# A minibinder against a bacterial DUF6841 domain-containing protein

The surface covered by the binder comprised a proline-rich loop, the strand that follows it and one face of a neighbouring helix, all on a bacterial DUF6841 domain-containing protein. All structures and binding changes described here were computational predictions, not experimental observations.

Target sequence: MSFNLESTRKEISEWFFKTYFNHWVEVGSGKRKEGPEFILQYWGTPLYATVDNPPIAEWMMTGEEIVGFLELQHKLLKEGGYSHTHVPDKKIIVYNDNGGAIEVIWSRRAADQTELQRYVAHFEIIKIDGVWKVVGIQSRNTSIEKDEDSINKAWT

Starting binder, 64 residues: NLPKVSVTVKEARRILENIEAGESEDEAVAAALAVARELGRNQVTADEIRDVVRYIADLKSGKR

The predicted pose of the binder on its target:
């Protein structure tokens, strides 16, 4: 049976930009009271990361390390009054039925729309036993505004 | 200004803990460097860690 690109793209989009996105934002902003272990539903082990806020480069081999990474991110955002994330640009890359990537610009904002952080990110994702997980996160701070092809411009 | 080096989550969390405890910059640097050495990260220097300490302090200050 042939690979179905559009079905897989839709599945990834709903999982990442609806389920995962809303959960991450709601806990990070305090709208949802939940321990950081929820992230284990979405982030797998091992997970590699190279990010700028703060500058981390690491293989995280355990659930505890992954949870610590989330806690660090959410703590720094909460101290800035984090309320929500605007997504100026996004794209989904489908490799096959079980593999993909997401590239996105995150604009993390306080309730008054003050921008706390802006960065372009690459998420490497895999599906094993019917469950998608993030296994790689790479990002760079950017000042690129929303326009056509903004993700490519943010990387180059 | 981004630091020229990256750290691990453990180093970054130690830095944030020291800042929140009111420890001096020198103490945060020493604590984070000790974590780095424990993890086998022997090439990172105190000056490089200091840049990260300052960056995290700026991030903690938020949207200024």
């Amino acid at each position: 049976m042939s690979f179905n690109l559009e079905s897989t793209r839709k599945e990834i989009s709903e999982w990442f930009f609806k389920t995962y996105f809303n959960h991450w934002v709601e806990v990070g902003s305090g709208k949802r009271k939940e321990g950081p272990e929820f992230i284990l539903q979405y982030w797998g082990t091992p997970l590699y990361a190279t990010v700028d806020n703060p500058p981390i480069a690491e293989w995280m081999m355990t659930g505890e390390e992954i949870v610590g990474f989330l806690e660090l991110q959410h703590k720094l955002l909460k101290e800035g009054g984090y309320s929500h994330t605007h997504v100026p640009d996004k794209k989904i890359i489908v490799y096959n039925d079980n593999g993909g990537a997401i590239e996105v610009i995150w604009s993390r904002r306080a309730a008054d729309q003050t921008e706390l952080q802006r960065y372009v990110a690459h998420f490497e994702i895999i599906k094993i036993d019917g469950v998608w997980k993030v296994v790689g996160i790479q990002s760079r701070n950017t000042s690129i505004e929303k326009d056509e092809d903004s993700i490519n411009k943010a990387w180059t | 200004n981004l630091p020229k080096v990256s750290v691990t989550v453990k180093e970054a969390r130690r830095i944030l803990e020291n800042i929140e405890a009111g420890e001096s910059e020198d103490e945060a640097v020493a604590a984070a460097l000790a974590v780095a050495r424990e993890l086998g990260r022997n090439q990172v220097t105190a000056d490089e860690i200091r840049d990260v300490v300052r960056y995290i302090a700026d991030l903690k200050s938020g949207k200024r």

The binder's N-terminal loop ran along target residues Pro55 to Glu58. Its first helix lay against the target helix around Leu72, and its third reached the target's Asp52–Pro55 loop and Glu79. Each mutant was built on the best design so far, the incumbent, and compared with it.

## The binder's N-terminal segment

When alanine in place of Val9 and threonine in place of Ile56 were introduced into the binder, predicted binding weakened. At the start of the first helix, Ala9 kept the backbone hydrogen bond to target Glu58 and still touched Phe69, but no longer reached the target's Ile56 or Gly68. In the third helix, Thr56 only grazed target Pro54. Both swaps removed nonpolar surface, so either could have been responsible.

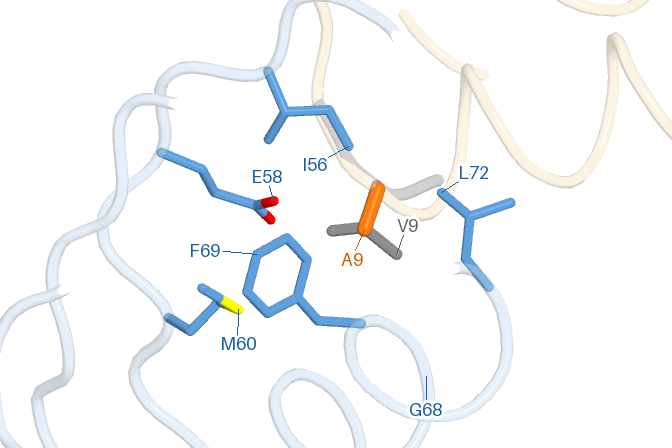
Alanine in place of Val9 near target Ile56, Glu58, Gly68 and Phe69, with the old side chain gray, the new one orange and target residues blue. Here and below, any dashes link polar atoms that lie close in one sampled model; the text counts only contacts that most of the models share.

With methionine in place of Val7, the binder was predicted to underperform the incumbent by a wide margin. In the N-terminal loop, Val7 had made backbone hydrogen bonds with target Pro55 and Ala57. The mutant could not be placed reliably, so its contacts were unknown. A β-branched residue may have helped hold this stretch extended.

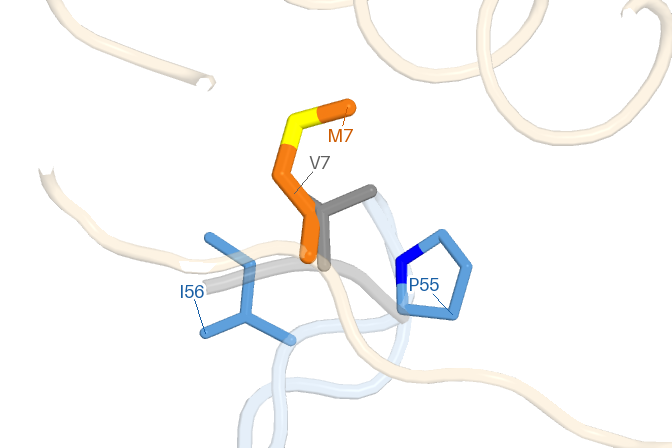
Methionine in place of Val7, beside target Pro55 and Ile56.

The mutant with histidine in place of Asn1 was expected to bind about as well as the incumbent. Neither residue at this chain end had a lasting contact with the target.

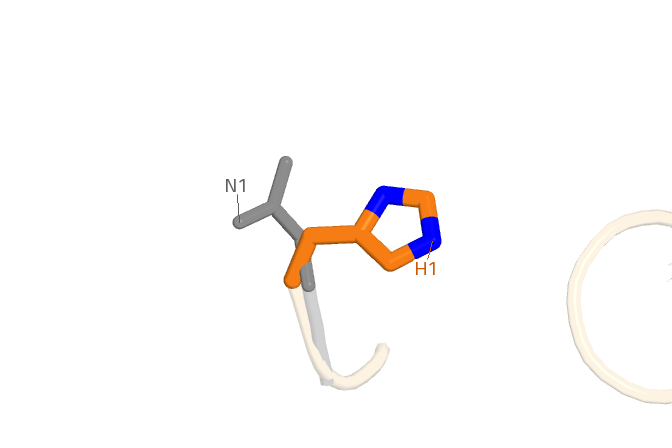
Histidine in place of Asn1, with no target residue close enough to draw.

## Along the target helix

As far as predicted binding went, threonine in place of Lys60 with valine in place of Lys63 was roughly neutral. Lys60, in the third helix, had formed a salt bridge with target Glu79, which Thr60 only brushed. Val63, in the tail, gained contacts with target Glu79 and Gly80, possibly offsetting that loss.

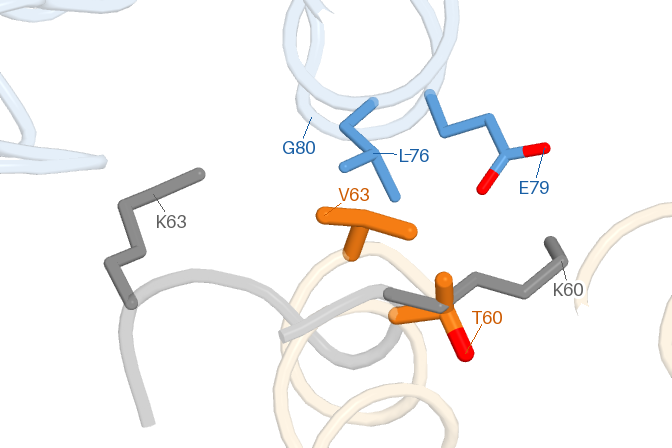
Threonine in place of Lys60 and valine in place of Lys63 near target Leu76, Glu79 and Gly80, with the old binder laid onto the new pose.

Predicted affinity after valine in place of Pro3 and glutamine in place of Leu16 was sharply reduced. Val3 still met target Pro55, as the loop proline had. In the first helix, Gln16 kept contact with target Lys75 but lost Leu76. A polar amide would suit that leucine poorly, although losing the proline's rigidity could also have mattered.

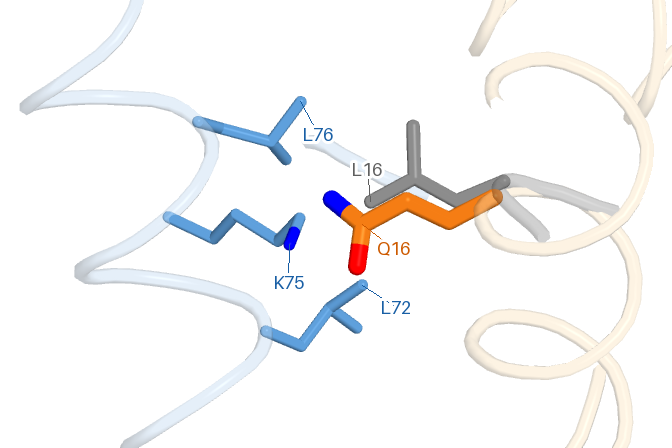
Glutamine in place of Leu16, near target Leu72, Lys75 and Leu76.

When isoleucine in place of Val5 and arginine in place of Lys63 were introduced, modelled binding stayed about the same. Both were conservative swaps in loops. Position 5 still only skimmed target Pro55, and neither basic residue at 63 engaged the target consistently.

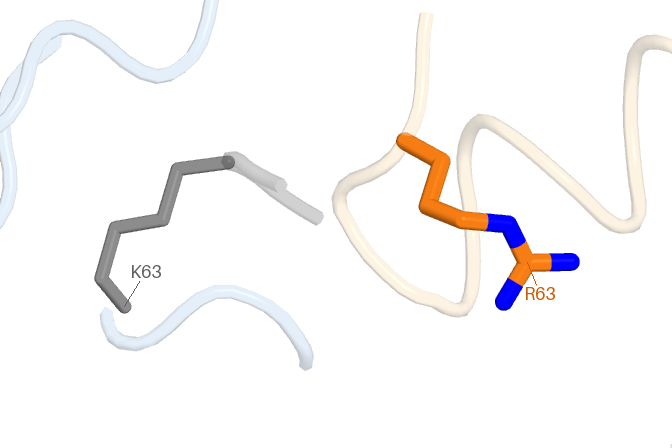
Arginine in place of Lys63, with the old binder laid onto the new pose and no target residue close enough to draw.

With tyrosine in place of Lys60, the binder was predicted to outbind the incumbent, and the swap was carried forward. Tyr60 gave up the salt bridge but still rested against target Glu79. Elsewhere, binder Ala12 reached target Leu72, and binder Glu20 no longer sat near the like charge of Glu79. A broad ring and a slightly resettled interface may have been worth more than the ion pair.

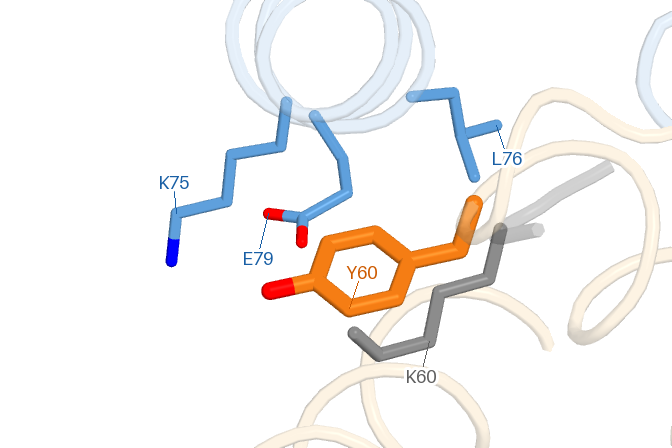
Tyrosine in place of Lys60, near target Lys75, Leu76 and Glu79.

The mutant with alanine in place of Glu17 was expected to bind more tightly, and it became the incumbent. Neither residue at this first-helix position held a contact with the target, so the contacts did not explain the gain. Alanine's preference for helices, or the removal of a negative charge, might have helped.

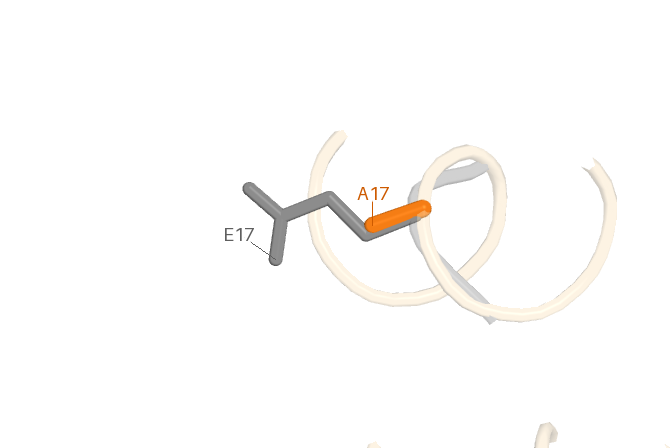
Alanine in place of Glu17, with no target residue close enough to draw.

## Between the target helix and the proline loop

For predicted binding, tryptophan in place of Leu16 was strongly detrimental. Leucine had by now been touching target Leu72, Lys75 and Leu76, and tryptophan kept only the last two. Binder Ala12 also lost Leu72, and binder Tyr55 lost Pro54 and its hydrogen bond to the Asp52 backbone. The indole was probably too bulky, shifting the binder across the site.

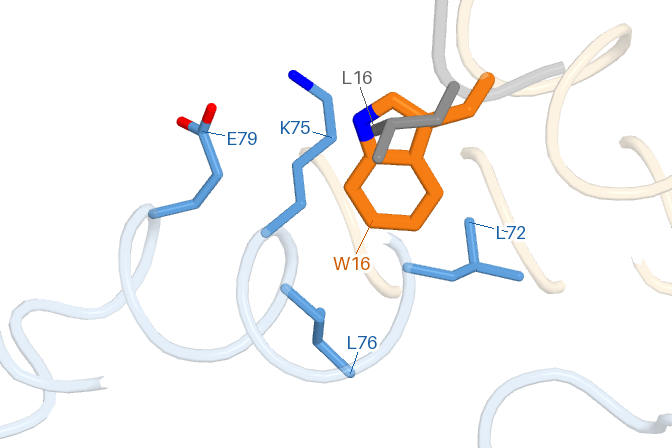
Tryptophan in place of Leu16, near target Leu72, Lys75, Leu76 and Glu79.

Computed affinity after tyrosine in place of Arg13 and phenylalanine in place of Leu59 was much reduced. In the first helix, Tyr13 still lay against target Gly68 and Leu72, but a hydrogen bond replaced the salt bridge to Glu71. In the third, Phe59 kept target Leu76 and reached Gln117 while leaving Asn53 and Pro54. The lost charge pairing, the displaced packing or both could have been the cause.

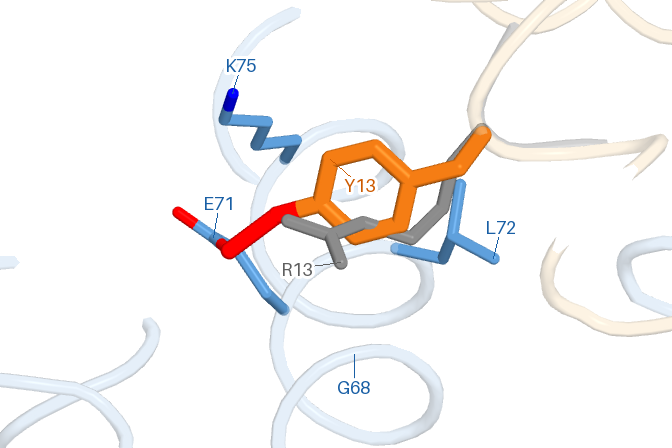
Tyrosine in place of Arg13, near target Gly68, Glu71, Leu72 and Lys75.

When tryptophan in place of Glu20 and threonine in place of Tyr55 were introduced, predicted binding weakened greatly. The first helix lost its salt bridge from Glu20 to target Lys75. In the third helix, Tyr55 had lain against target Pro54 and Pro55 while hydrogen bonding to Asn53, Asn141 and the Asp52 backbone. The short threonine only grazed that loop. This mutant could not separate the two losses.

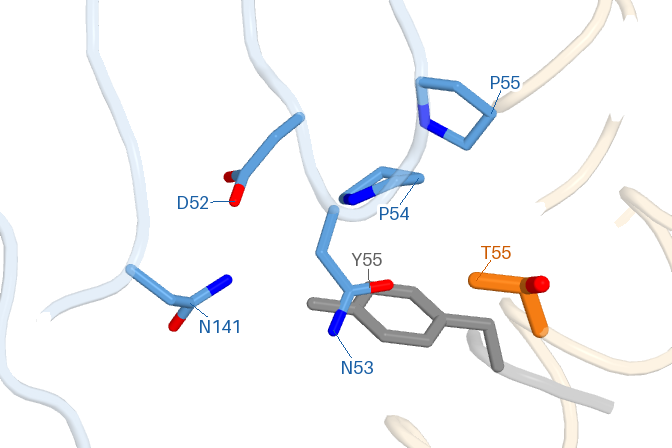
Threonine in place of Tyr55, near the target's Asp52–Pro55 loop and Asn141.

With asparagine in place of both Ile56 and Leu59, the binder was predicted to fall far short of the incumbent. These third-helix residues had both covered target Pro54, with Leu59 also reaching Asn53 and Leu76. The asparagines made only glancing contacts. Small polar amides were probably a poor match for the nonpolar proline ring and leucine.

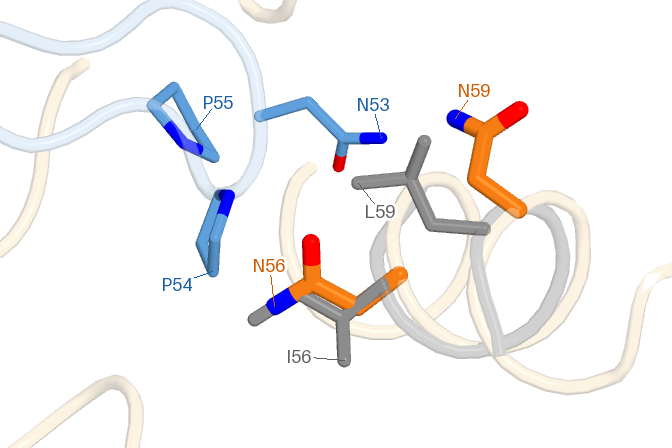
Asparagine in place of Ile56 and Leu59 near target Asn53, Pro54 and Pro55, with the old binder laid onto the new pose.

The mutant with lysine in place of Tyr60 was expected to bind far less tightly than the incumbent. The salt bridge to target Glu79 returned, but binder Glu20 again approached that acid. Binder Ala12 and Leu16 lost target Leu72, and binder Tyr55 lost its bond to the Asp52 backbone. The reversal supported tyrosine, though the contacts did not explain why this loss exceeded the earlier gain.

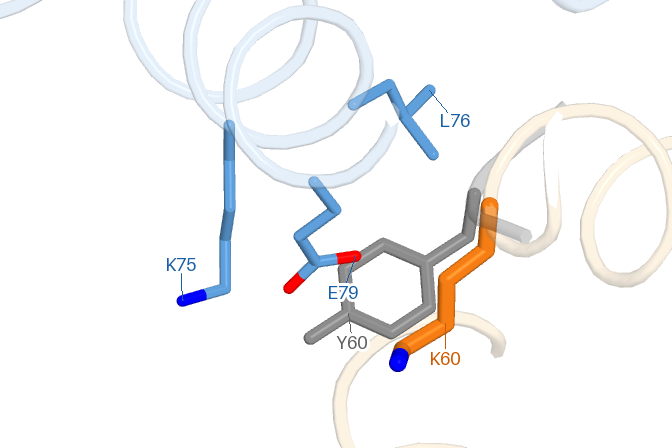
Lysine in place of Tyr60, near target Lys75, Leu76 and Glu79.

## Around the target strand and its adjoining loop

As far as modelled binding went, threonine in place of Ser6 with glycine in place of Ala32 was beneficial, and both swaps were kept. In the N-terminal loop, Thr6 added target Pro55 to the serine's contacts with the target's Ile56 and Ala57, although binder Val7 lost its backbone bond to Ala57. Position 32, in the second helix, stayed clear of the target. Threonine's extra methyl group offered a plausible explanation, but neither swap was tried alone.

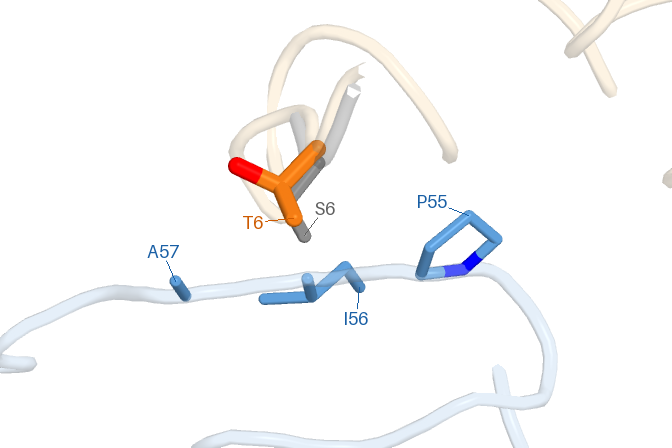
Threonine in place of Ser6, beside target Pro55, Ile56 and Ala57.

Predicted affinity after serine in place of Ala12 was essentially unchanged, and alanine stayed. Both small side chains met target Leu72 from the first helix. Binder Val7 regained its bond to target Ala57 while binder Leu16 lost Leu72, changes that may have balanced.

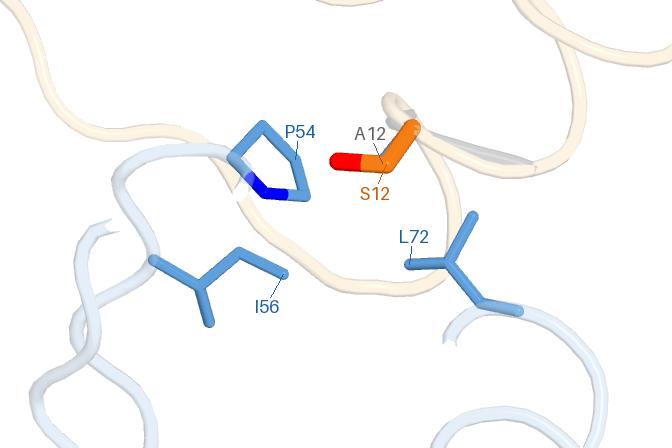
Serine in place of Ala12, near target Pro54, Ile56 and Leu72.

When leucine in place of Tyr55 was introduced, computed binding weakened greatly. Leucine touched target Asn53 and Pro54 but lost Pro55 and all of the tyrosine's hydrogen bonds. A new hydrogen bond from binder Tyr60 to target Glu79 did not compensate. Nonpolar bulk alone appeared insufficient here.

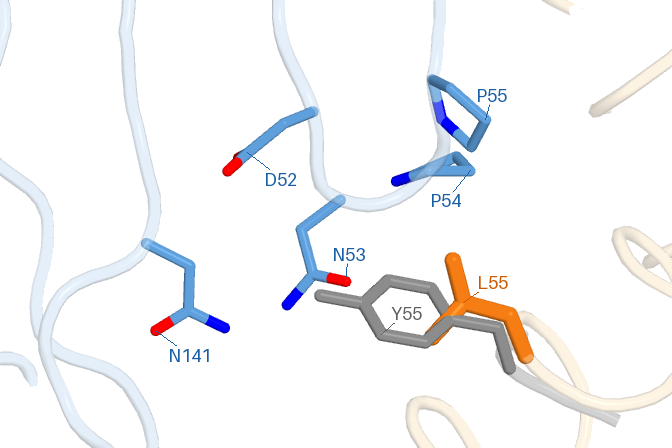
Leucine in place of Tyr55, near the target's Asp52–Pro55 loop and Asn141.

With isoleucine in place of Val9, the binder was predicted to track the incumbent closely, and valine stayed. Ile9 retained the target's Ile56, Phe69 and Glu58, backbone bond included, and exchanged Gly68 for Met60. This nonpolar patch seemed to accept either β-branched residue.

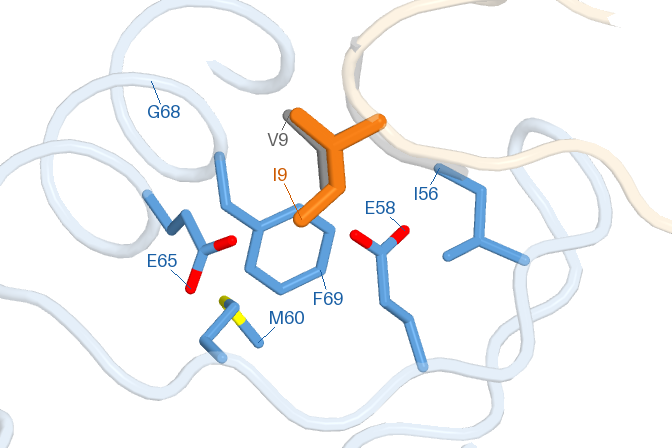
Isoleucine in place of Val9, near target Ile56, Glu58, Met60, Gly68 and Phe69.

The mutant with serine in place of Asn18 was expected to bind as well as the incumbent and was not kept. Neither polar residue at this first-helix position had a persistent target contact.

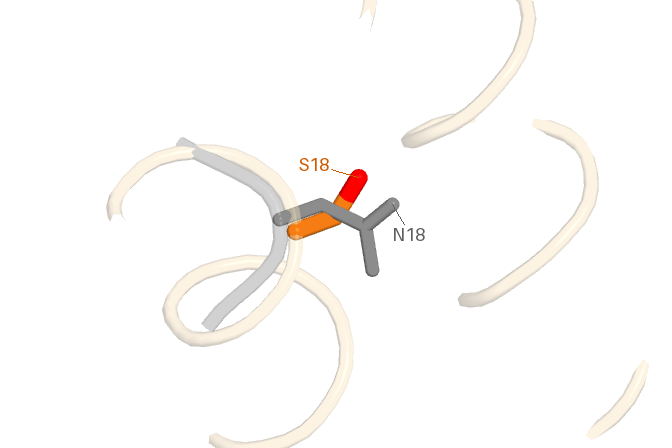
Serine in place of Asn18, with no target residue close enough to draw.

For predicted binding, arginine in place of Tyr55 was strongly detrimental. Although long and able to donate hydrogen bonds, arginine reproduced none of the tyrosine's and kept only target Pro55. Binder Leu2 and Pro3 also lost their target contacts. With the leucine result, this suggested that the site needed ring and hydroxyl together.

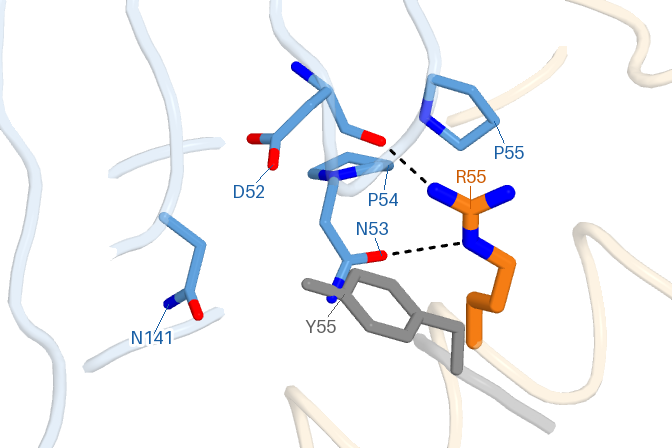
Arginine in place of Tyr55, near the target's Asp52–Pro55 loop and Asn141.

## What this surface asked of a binder

The best design carried threonine in place of Ser6, alanine in place of Glu17, glycine in place of Ala32 and tyrosine in place of Lys60. It was predicted to bind far better than the starting binder, with a confidently modelled interface.

Final binder: NLPKVTVTVKEARRILANIEAGESEDEAVAAGLAVARELGRNQVTADEIRDVVRYIADLYSGKR

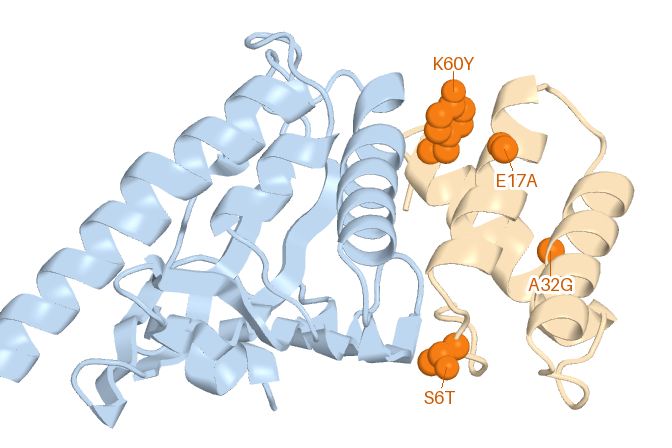
The whole final complex, with the target pale blue, the binder pale orange and side chains that differ from the start as orange spheres.

The predictions favored a binder built around Tyr55, with its ring against the target's prolines and hydrogen bonds to Asp52, Asn53 and Asn141. They favored leucine at binder position 16 against target Leu72 and Leu76, and tyrosine over lysine at 60 beside target Glu79. Along the target strand, they supported valine at 7, valine or isoleucine at 9 and, less certainly, threonine at 6. Position 12 accepted either alanine or serine, and alanine was preferred to glutamate at 17.

Evidence from paired swaps only also pointed to keeping the binder's aliphatic Ile56 and Leu59 over target Pro54, and the salt bridges from binder Arg13 to target Glu71 and binder Glu20 to target Lys75. The predictions argued against methionine at 7, tryptophan at 16 and either leucine or arginine at 55, and more tentatively against polar residues at 16, 56 and 59.